User: The target is the Ig-like domain of rat muscle, skeletal receptor tyrosine protein kinase.

Target sequence: ARILRAPESHNVTFGSFVTLRCTAIGMPVPTISWIENGNAVSSGSIQENVKDRVIDSRLQLFITKPGLYTCIATNKHGEKFSTAKAAATVS

Starting minibinder: SFYEDYNFILNLLRNNLKEMGREDLYDEQSKEIERLAKEAKSEEEFLKKAKKFMSEFFRRLRQ

Structure prediction before any mutation:
Amino acid sequence: ARILRAPESHNVTFGSFVTLRCTAIGMPVPTISWIENGNAVSSGSIQENVKDRVIDSRLQLFITKPGLYTCIATNKHGEKFSTAKAAATVS
Amino acid sequence: SFYEDYNFILNLLRNNLKEMGREDLYDEQSKEIERLAKEAKSEEEFLKKAKKFMSEFFRRLRQ
Repeated sequence: ARILRAPESHNVTFGSFVTLRCTAIGMPVPTISWIENGNAVSSGSIQENVKDRVIDSRLQLFITKPGLYTCIATNKHGEKFSTAKAAATVS
Repeated sequence: SFYEDYNFILNLLRNNLKEMGREDLYDEQSKEIERLAKEAKSEEEFLKKAKKFMSEFFRRLRQ
């Protein structure tokens, strides 16, 4: 699995809505997992679209504290995955 | 779209309350989000007011 579009970091104020986007390609199409500070994201809203061999995952967040977010694209080959990280900081 | 914005905001409200162990508050707060959506003249106005409402609510709740 290969990440085509990595999420971007944001510096926002308390209570901002942020969307992190991660796009990956693979055969068969990969899955995407979102991790917040080492744990599965639980407070966000995820929308995904799959077309051909591409998955586009969008993690919608309400930011009240700093966080480090990781997009993990995994394929059926087991040991192969790609990751990309983005930070949400609060000023 | 406006409907998509409304739905993701409700999801964020529910999931953030759930993370805090306060999903019991969802129904009451969701009614305010619904009111804001019905009264807004534009998608931008809705998002701005929803952000303000949620920010004020969660700031008080986390105290």

Reply: All structures and binding outcomes here are computational estimates, and none has been measured.

User: In the binder's first helix, Ile9 rests against target Phe17. What does Ile9 to Val do?

Reply: It is predicted to improve binding, and this variant becomes the current lead. Valine still touches Phe17, and binder Leu47 and Ala50 in the third helix now reach that ring too. The smaller side chain may let both helices settle around it.

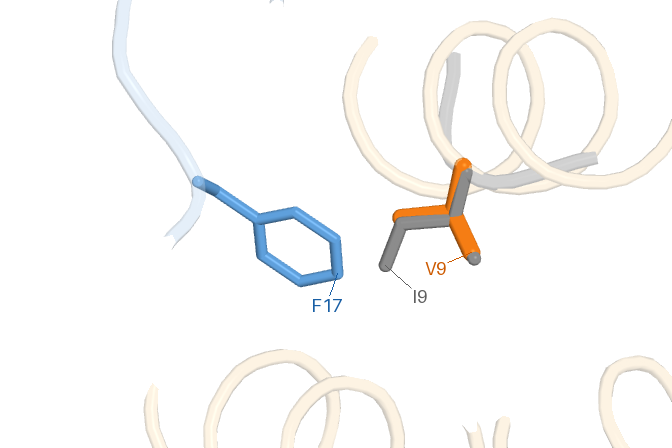
Ile9 to Val beside target Phe17, with the old side chain gray, the new one orange and target residues blue. In every panel, a dashed line is a polar contact in that particular model; the discussion ignores those that don't recur across predictions.

User: With binder Leu47 now against target Phe17, what about Leu47 to Tyr?

Reply: Binding is predicted to be greatly impaired, so leucine stays. Tyrosine also meets Phe17, but its larger, rigid ring probably fits the space less well.

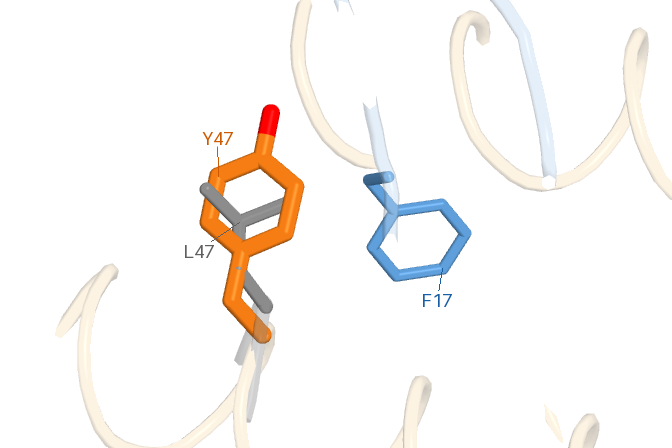
Leu47 to Tyr beside target Phe17.

User: Asn16, in the binder's first helix, hydrogen bonds to the backbone of target Ser43. How does Asn16 to His fare?

Reply: The replacement is predicted to impair binding severely. No reliable bound arrangement emerges, so its contacts are unknown. Possibly the ring cannot reproduce the amide's hydrogen bond.

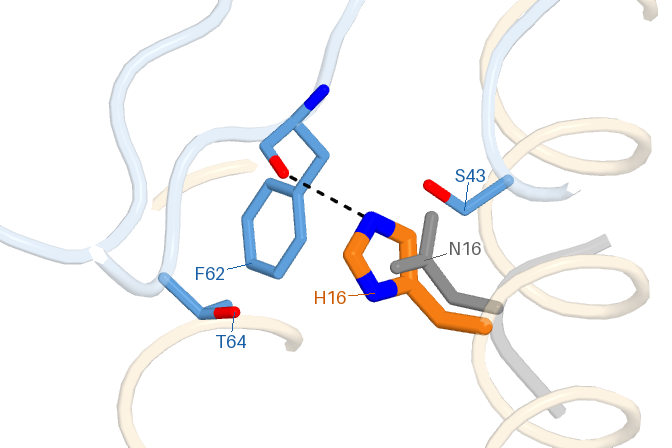
Asn16 to His with target Ser43, Phe62 and Thr64.

User: On the same helix, Leu12 touches target Phe17, Gly44, Gln60, Leu61 and Phe62. What follows from Leu12 to Tyr?

Reply: Predicted binding falls far below that of the current lead. The binder cannot be placed with confidence, but a site this enclosed plausibly lacks room for a ring with a polar tip.

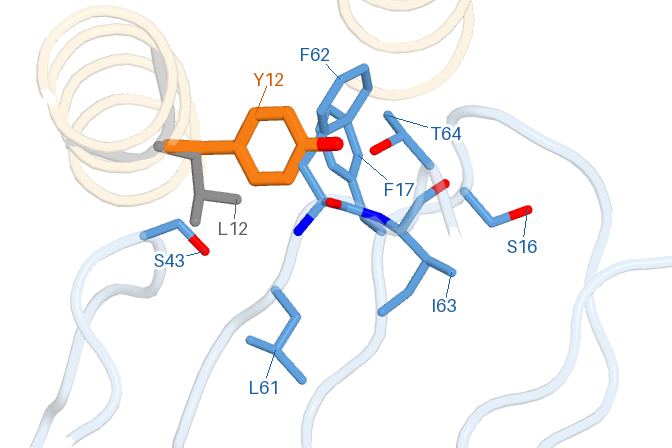
Leu12 to Tyr, overlaid on the earlier design's pose, with target residues including Phe17, Leu61 and Phe62.

User: Next door, binder Asn11 touches and hydrogen bonds to target Ser45. What about Asn11 to Asp?

Reply: This is predicted to improve binding, and Asp11 joins Val9 in the current lead. The Ser45 contacts persist, while binder Phe8 loses contact with target Phe17. A carboxylate may accept the serine's hydrogen bond more strongly than an amide does.

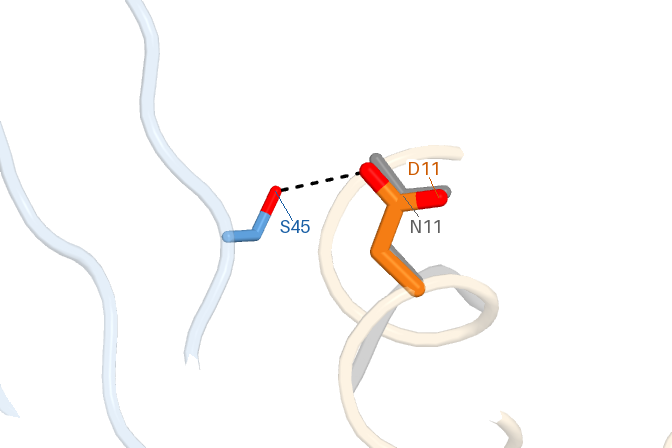
Asn11 to Asp beside target Ser45.

User: In the binder's third helix, Ser55 hydrogen bonds to the backbone of target Gly15. What does Ser55 to Leu do?

Reply: It is predicted to impair binding sharply. Leucine lies against target Phe14, but the hydrogen bond disappears, as does binder Arg59's contact with Phe14. A small polar group seems better suited to this stretch of target backbone.

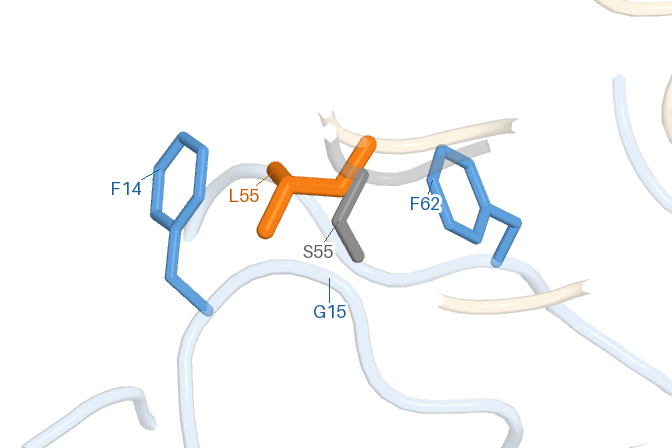
Ser55 to Leu with target Phe14, Gly15 and Phe62.

User: Back at binder Leu47, which leans on target Phe17, how does Leu47 to Met compare?

Reply: A large loss of binding is predicted. Methionine keeps the contact, while binder Ala50 leaves Phe17 and binder Phe8 returns to it. Being hydrophobic is apparently not enough here, and leucine's branched shape may matter.

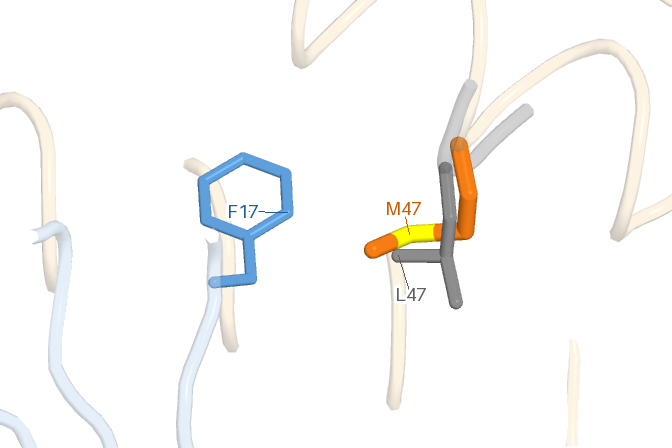
Leu47 to Met beside target Phe17.

User: Binder Leu12 sits among target Phe17, Gly44 and Gln60 through Phe62, and third-helix Lys51 lies along target Gly15, Ser16 and Phe17. What about Leu12 to Ile with Lys51 to Gln?

Reply: Together they are predicted to impair binding greatly. Ile12 loses Phe17 and Gly44, while Gln51 gives up Ser16 and gains a hydrogen bond to the Gly15 backbone. Looser central packing could be responsible, but the two effects cannot be separated.

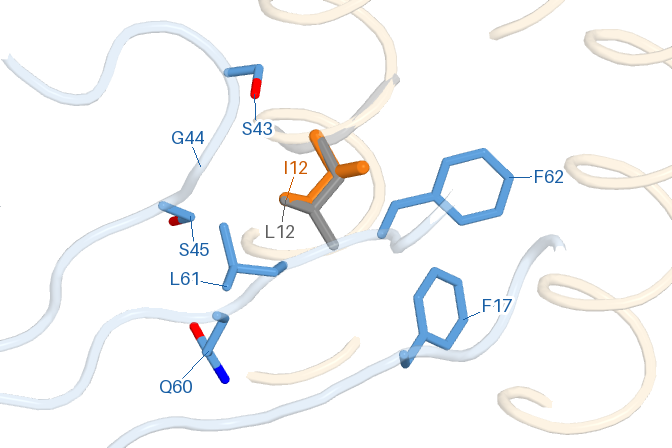
Leu12 to Ile with target residues including Phe17, Gly44 and Phe62.

User: Glu28, in the binder's second helix, has no steady contact with the target. What happens with Glu28 to Lys?

Reply: Predicted binding is essentially unchanged, and the current lead keeps glutamate. Lysine finds no lasting partner either, probably because the position lies away from the interface.

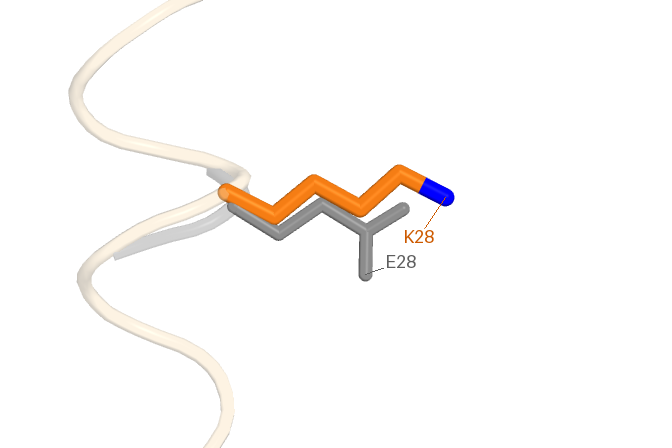
Glu28 to Lys, with no target residue near enough to draw.

User: Met54, in the binder's third helix, spans target Phe17 and Phe62. And Met54 to Val?

Reply: That is predicted to impair binding heavily. Valine reaches only Phe62 and the binder shifts, separating its Val9 from target Phe17 and its Asp11 from target Ser45. Methionine's length seems necessary to bridge the rings and hold the binder in place.

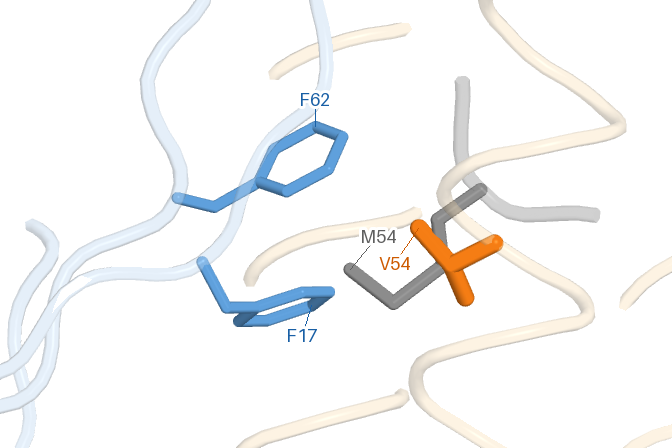
Met54 to Val with target Phe17 and Phe62.

User: Binder Phe8 touches target Gln60, a helical turn from Leu12 in its site by target Phe17 and Phe62. What about Phe8 to Ala plus Leu12 to Ile?

Reply: The pair is predicted to leave binding much weaker. Both positions keep their partners, and binder Glu4 gains a backbone hydrogen bond with target Gln47, though binder Leu47 loses Phe17. Alanine presumably buries less surface, but the contacts do not settle which replacement is at fault.

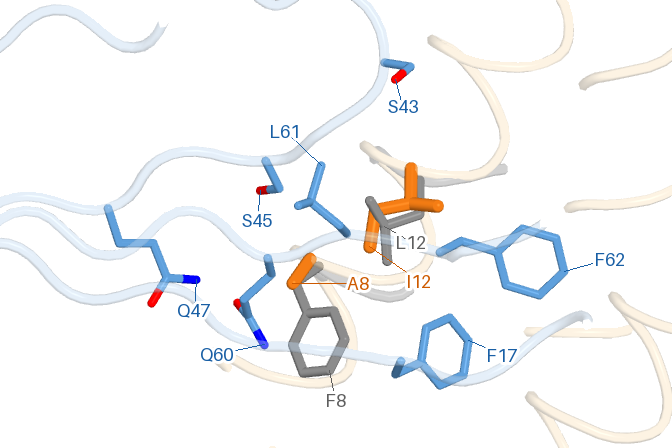
Phe8 to Ala and Leu12 to Ile with target residues including Phe17, Gln60 and Phe62.

User: What does Asn16 to Leu do, given that binder residue's hydrogen bond to the target Ser43 backbone?

Reply: It is predicted to impair binding. Leucine nestles against target Ser43 and Phe62, but its side chain cannot hydrogen bond, and the added packing apparently does not compensate.

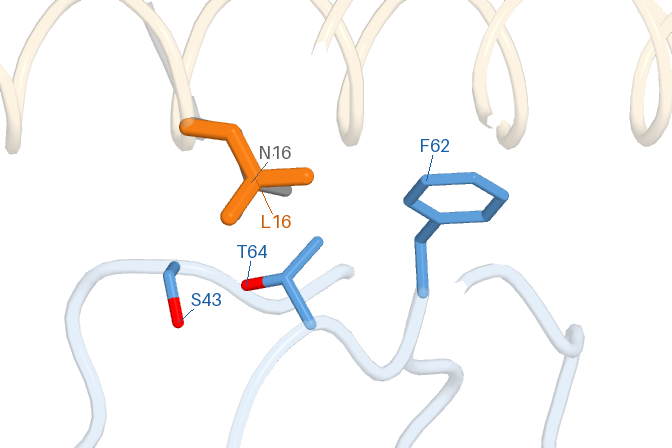
Asn16 to Leu with target Ser43, Phe62 and Thr64.

User: In the binder's first helix, Phe2 has no steady target contact and Phe8 meets target Gln60. How do Phe2 to Ile and Phe8 to Ile fare together?

Reply: They are predicted to improve binding, and both enter the current lead. Ile2 stays off the target, while Ile8 touches target Gln47 as well as Gln60. That makes position 8 the likelier contributor, though neither replacement is tested alone.

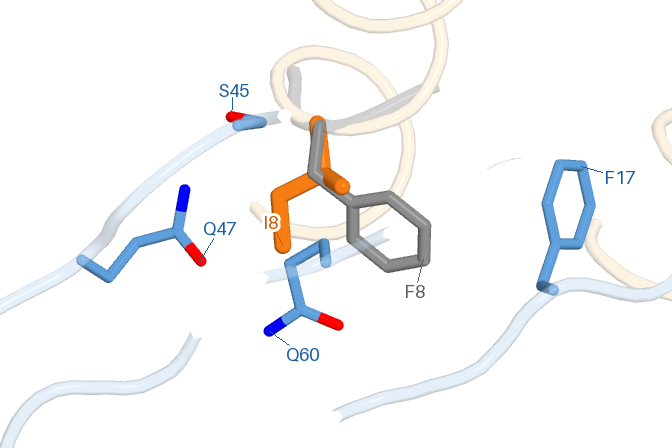
Phe8 to Ile with target Phe17, Ser45, Gln47 and Gln60.

User: Binder Ile8 now rests on target Gln47 and Gln60, and binder Asp11 bonds to target Ser45. What about Ile8 to Asn with Asp11 to Glu?

Reply: Binding is predicted to be strongly impaired. Asn8 hydrogen bonds to both glutamines but no longer packs against Gln47, and Glu11 retains the Ser45 bond. The new bonds may not repay the cost of shedding water, or the longer glutamate may fit less well.

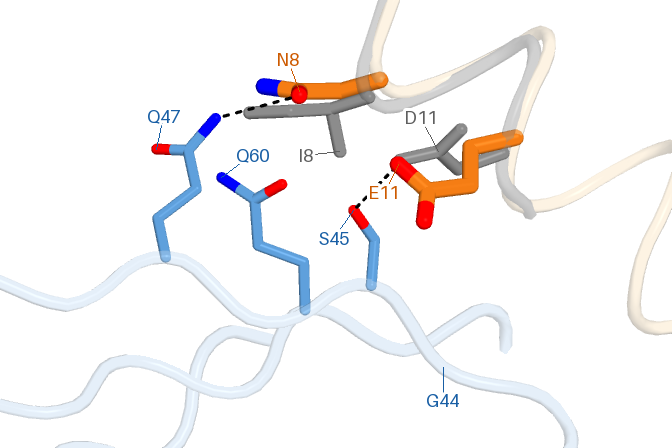
Ile8 to Asn and Asp11 to Glu with target Gly44, Ser45, Gln47 and Gln60.

User: In the current lead, Leu12 contacts target Phe17, Gly44, Leu61 and Phe62, and Asn16 bonds to target Ser43. What comes of Leu12 to Ile with Asn16 to Val?

Reply: This variant is predicted to impair binding severely. Ile12 trades Phe62 for target Gln60, Val16 touches Ser43 without the hydrogen bond, and binder Leu47 loses Phe17. Both new side chains branch close to the backbone, which may fit this helix face poorly.

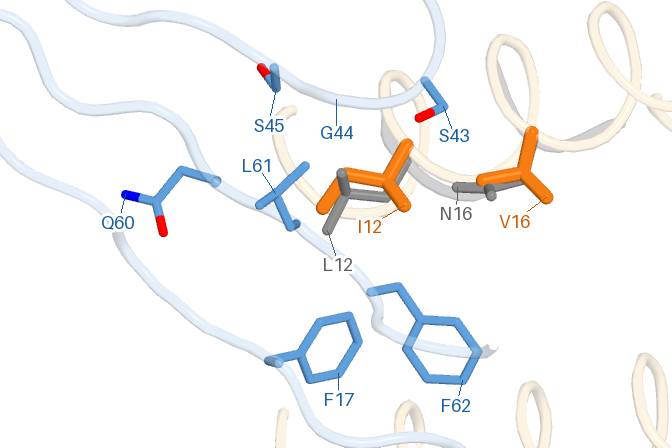
Leu12 to Ile and Asn16 to Val with target residues including Phe17, Ser43 and Phe62.

User: And Leu47 to Glu, where the binder's leucine meets target Phe17?

Reply: It is predicted to impair binding. Glutamate only grazes Phe17, and a negative charge is probably a poor partner for that ring. The contacts do not explain why tyrosine and methionine cost more.

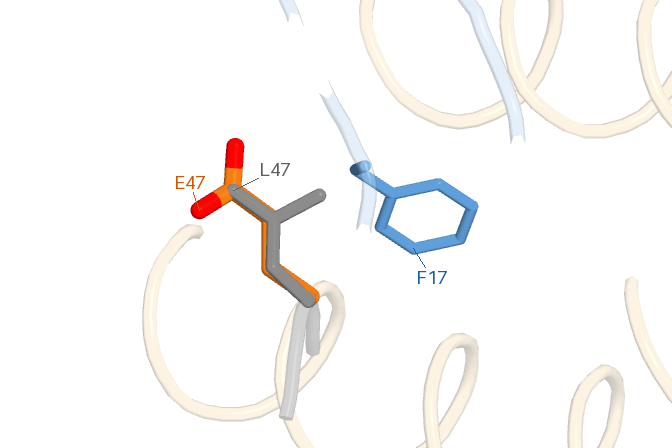
Leu47 to Glu beside target Phe17.

User: What about Ile8 to Ser, at the binder's contact with target Gln47 and Gln60?

Reply: Predicted binding drops steeply. Serine merely brushes target Ser45, Gln47 and Gln60. Binder Leu47 and Ala50 also lose target Phe17, and binder Lys51 loses target Gly15, suggesting that bulk at position 8 helps seat the third helix too.

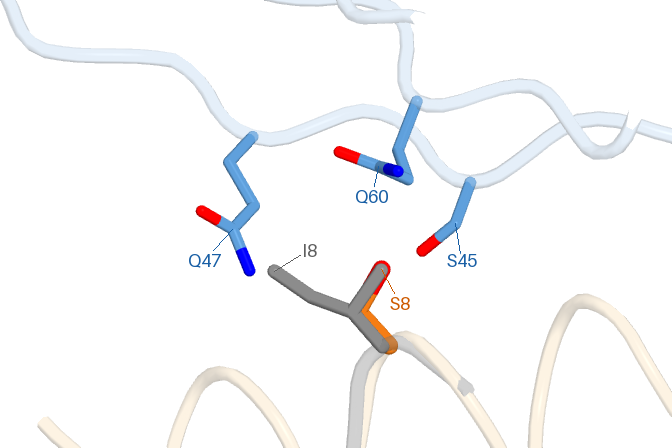
Ile8 to Ser with target Ser45, Gln47 and Gln60.

User: How does Asn16 to Val fare alone, at the binder's hydrogen bond to the target Ser43 backbone?

Reply: It is predicted to impair binding, though less than when paired with Leu12 to Ile, which suggests Ile12 carries its own cost. Valine hardly reaches target Ser43 and Phe62, and binder Leu47 loses target Phe17. As with leucine here, the missing hydrogen bond is the likely reason.

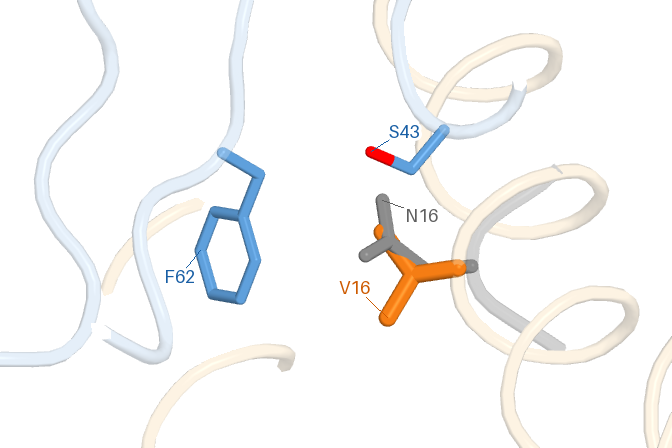
Asn16 to Val with target Ser43 and Phe62.

User: Which design is best overall?

Reply: It is the current lead, carrying Phe2 to Ile, Phe8 to Ile, Ile9 to Val and Asn11 to Asp. Together these are predicted to improve binding greatly over the start, with a confidently modelled interface.

Final sequence: SIYEDYNIVLDLLRNNLKEMGREDLYDEQSKEIERLAKEAKSEEEFLKKAKKFMSEFFRRLRQ

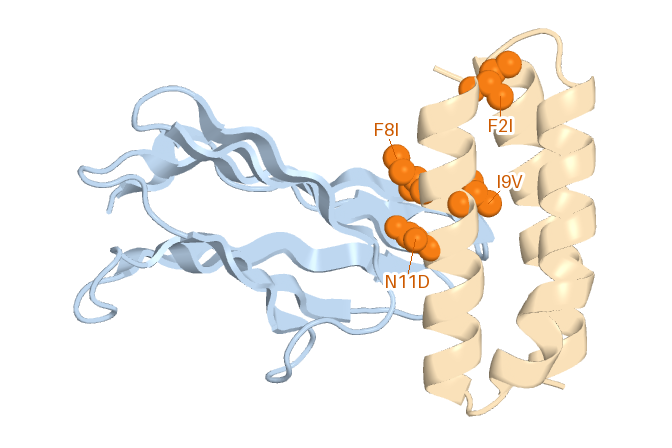
The whole final complex, with the target pale blue, the binder pale orange and side chains that differ from the start as orange spheres.

User: What does this target want from a binder?

Reply: The predictions favor closely fitted nonpolar side chains around target Phe17 and Phe62, supplied by the binder's first and third helices. Leu12 and Met54 bridge both rings. Binder Val9, Leu47, Ala50 and Lys51 surround Phe17, and binder Phe58 lies against Phe62. At binder position 8, a substantial nonpolar residue such as isoleucine suits target Gln47 and Gln60.

Around that core, they favor short polar side chains: binder Asp11 for target Ser45, and binder Asn16 and Ser55 for the target backbone at Ser43 and Gly15. Binder Asn15 and Arg62 also hydrogen bond, to target Gly44 and Thr64, though no variant tests them.

The predictions argue against exchanging the backbone hydrogen bonds for hydrophobic contact, shortening Met54, putting a small polar residue at position 8, or replacing the leucines at 12 and 47, even with side chains of similar size.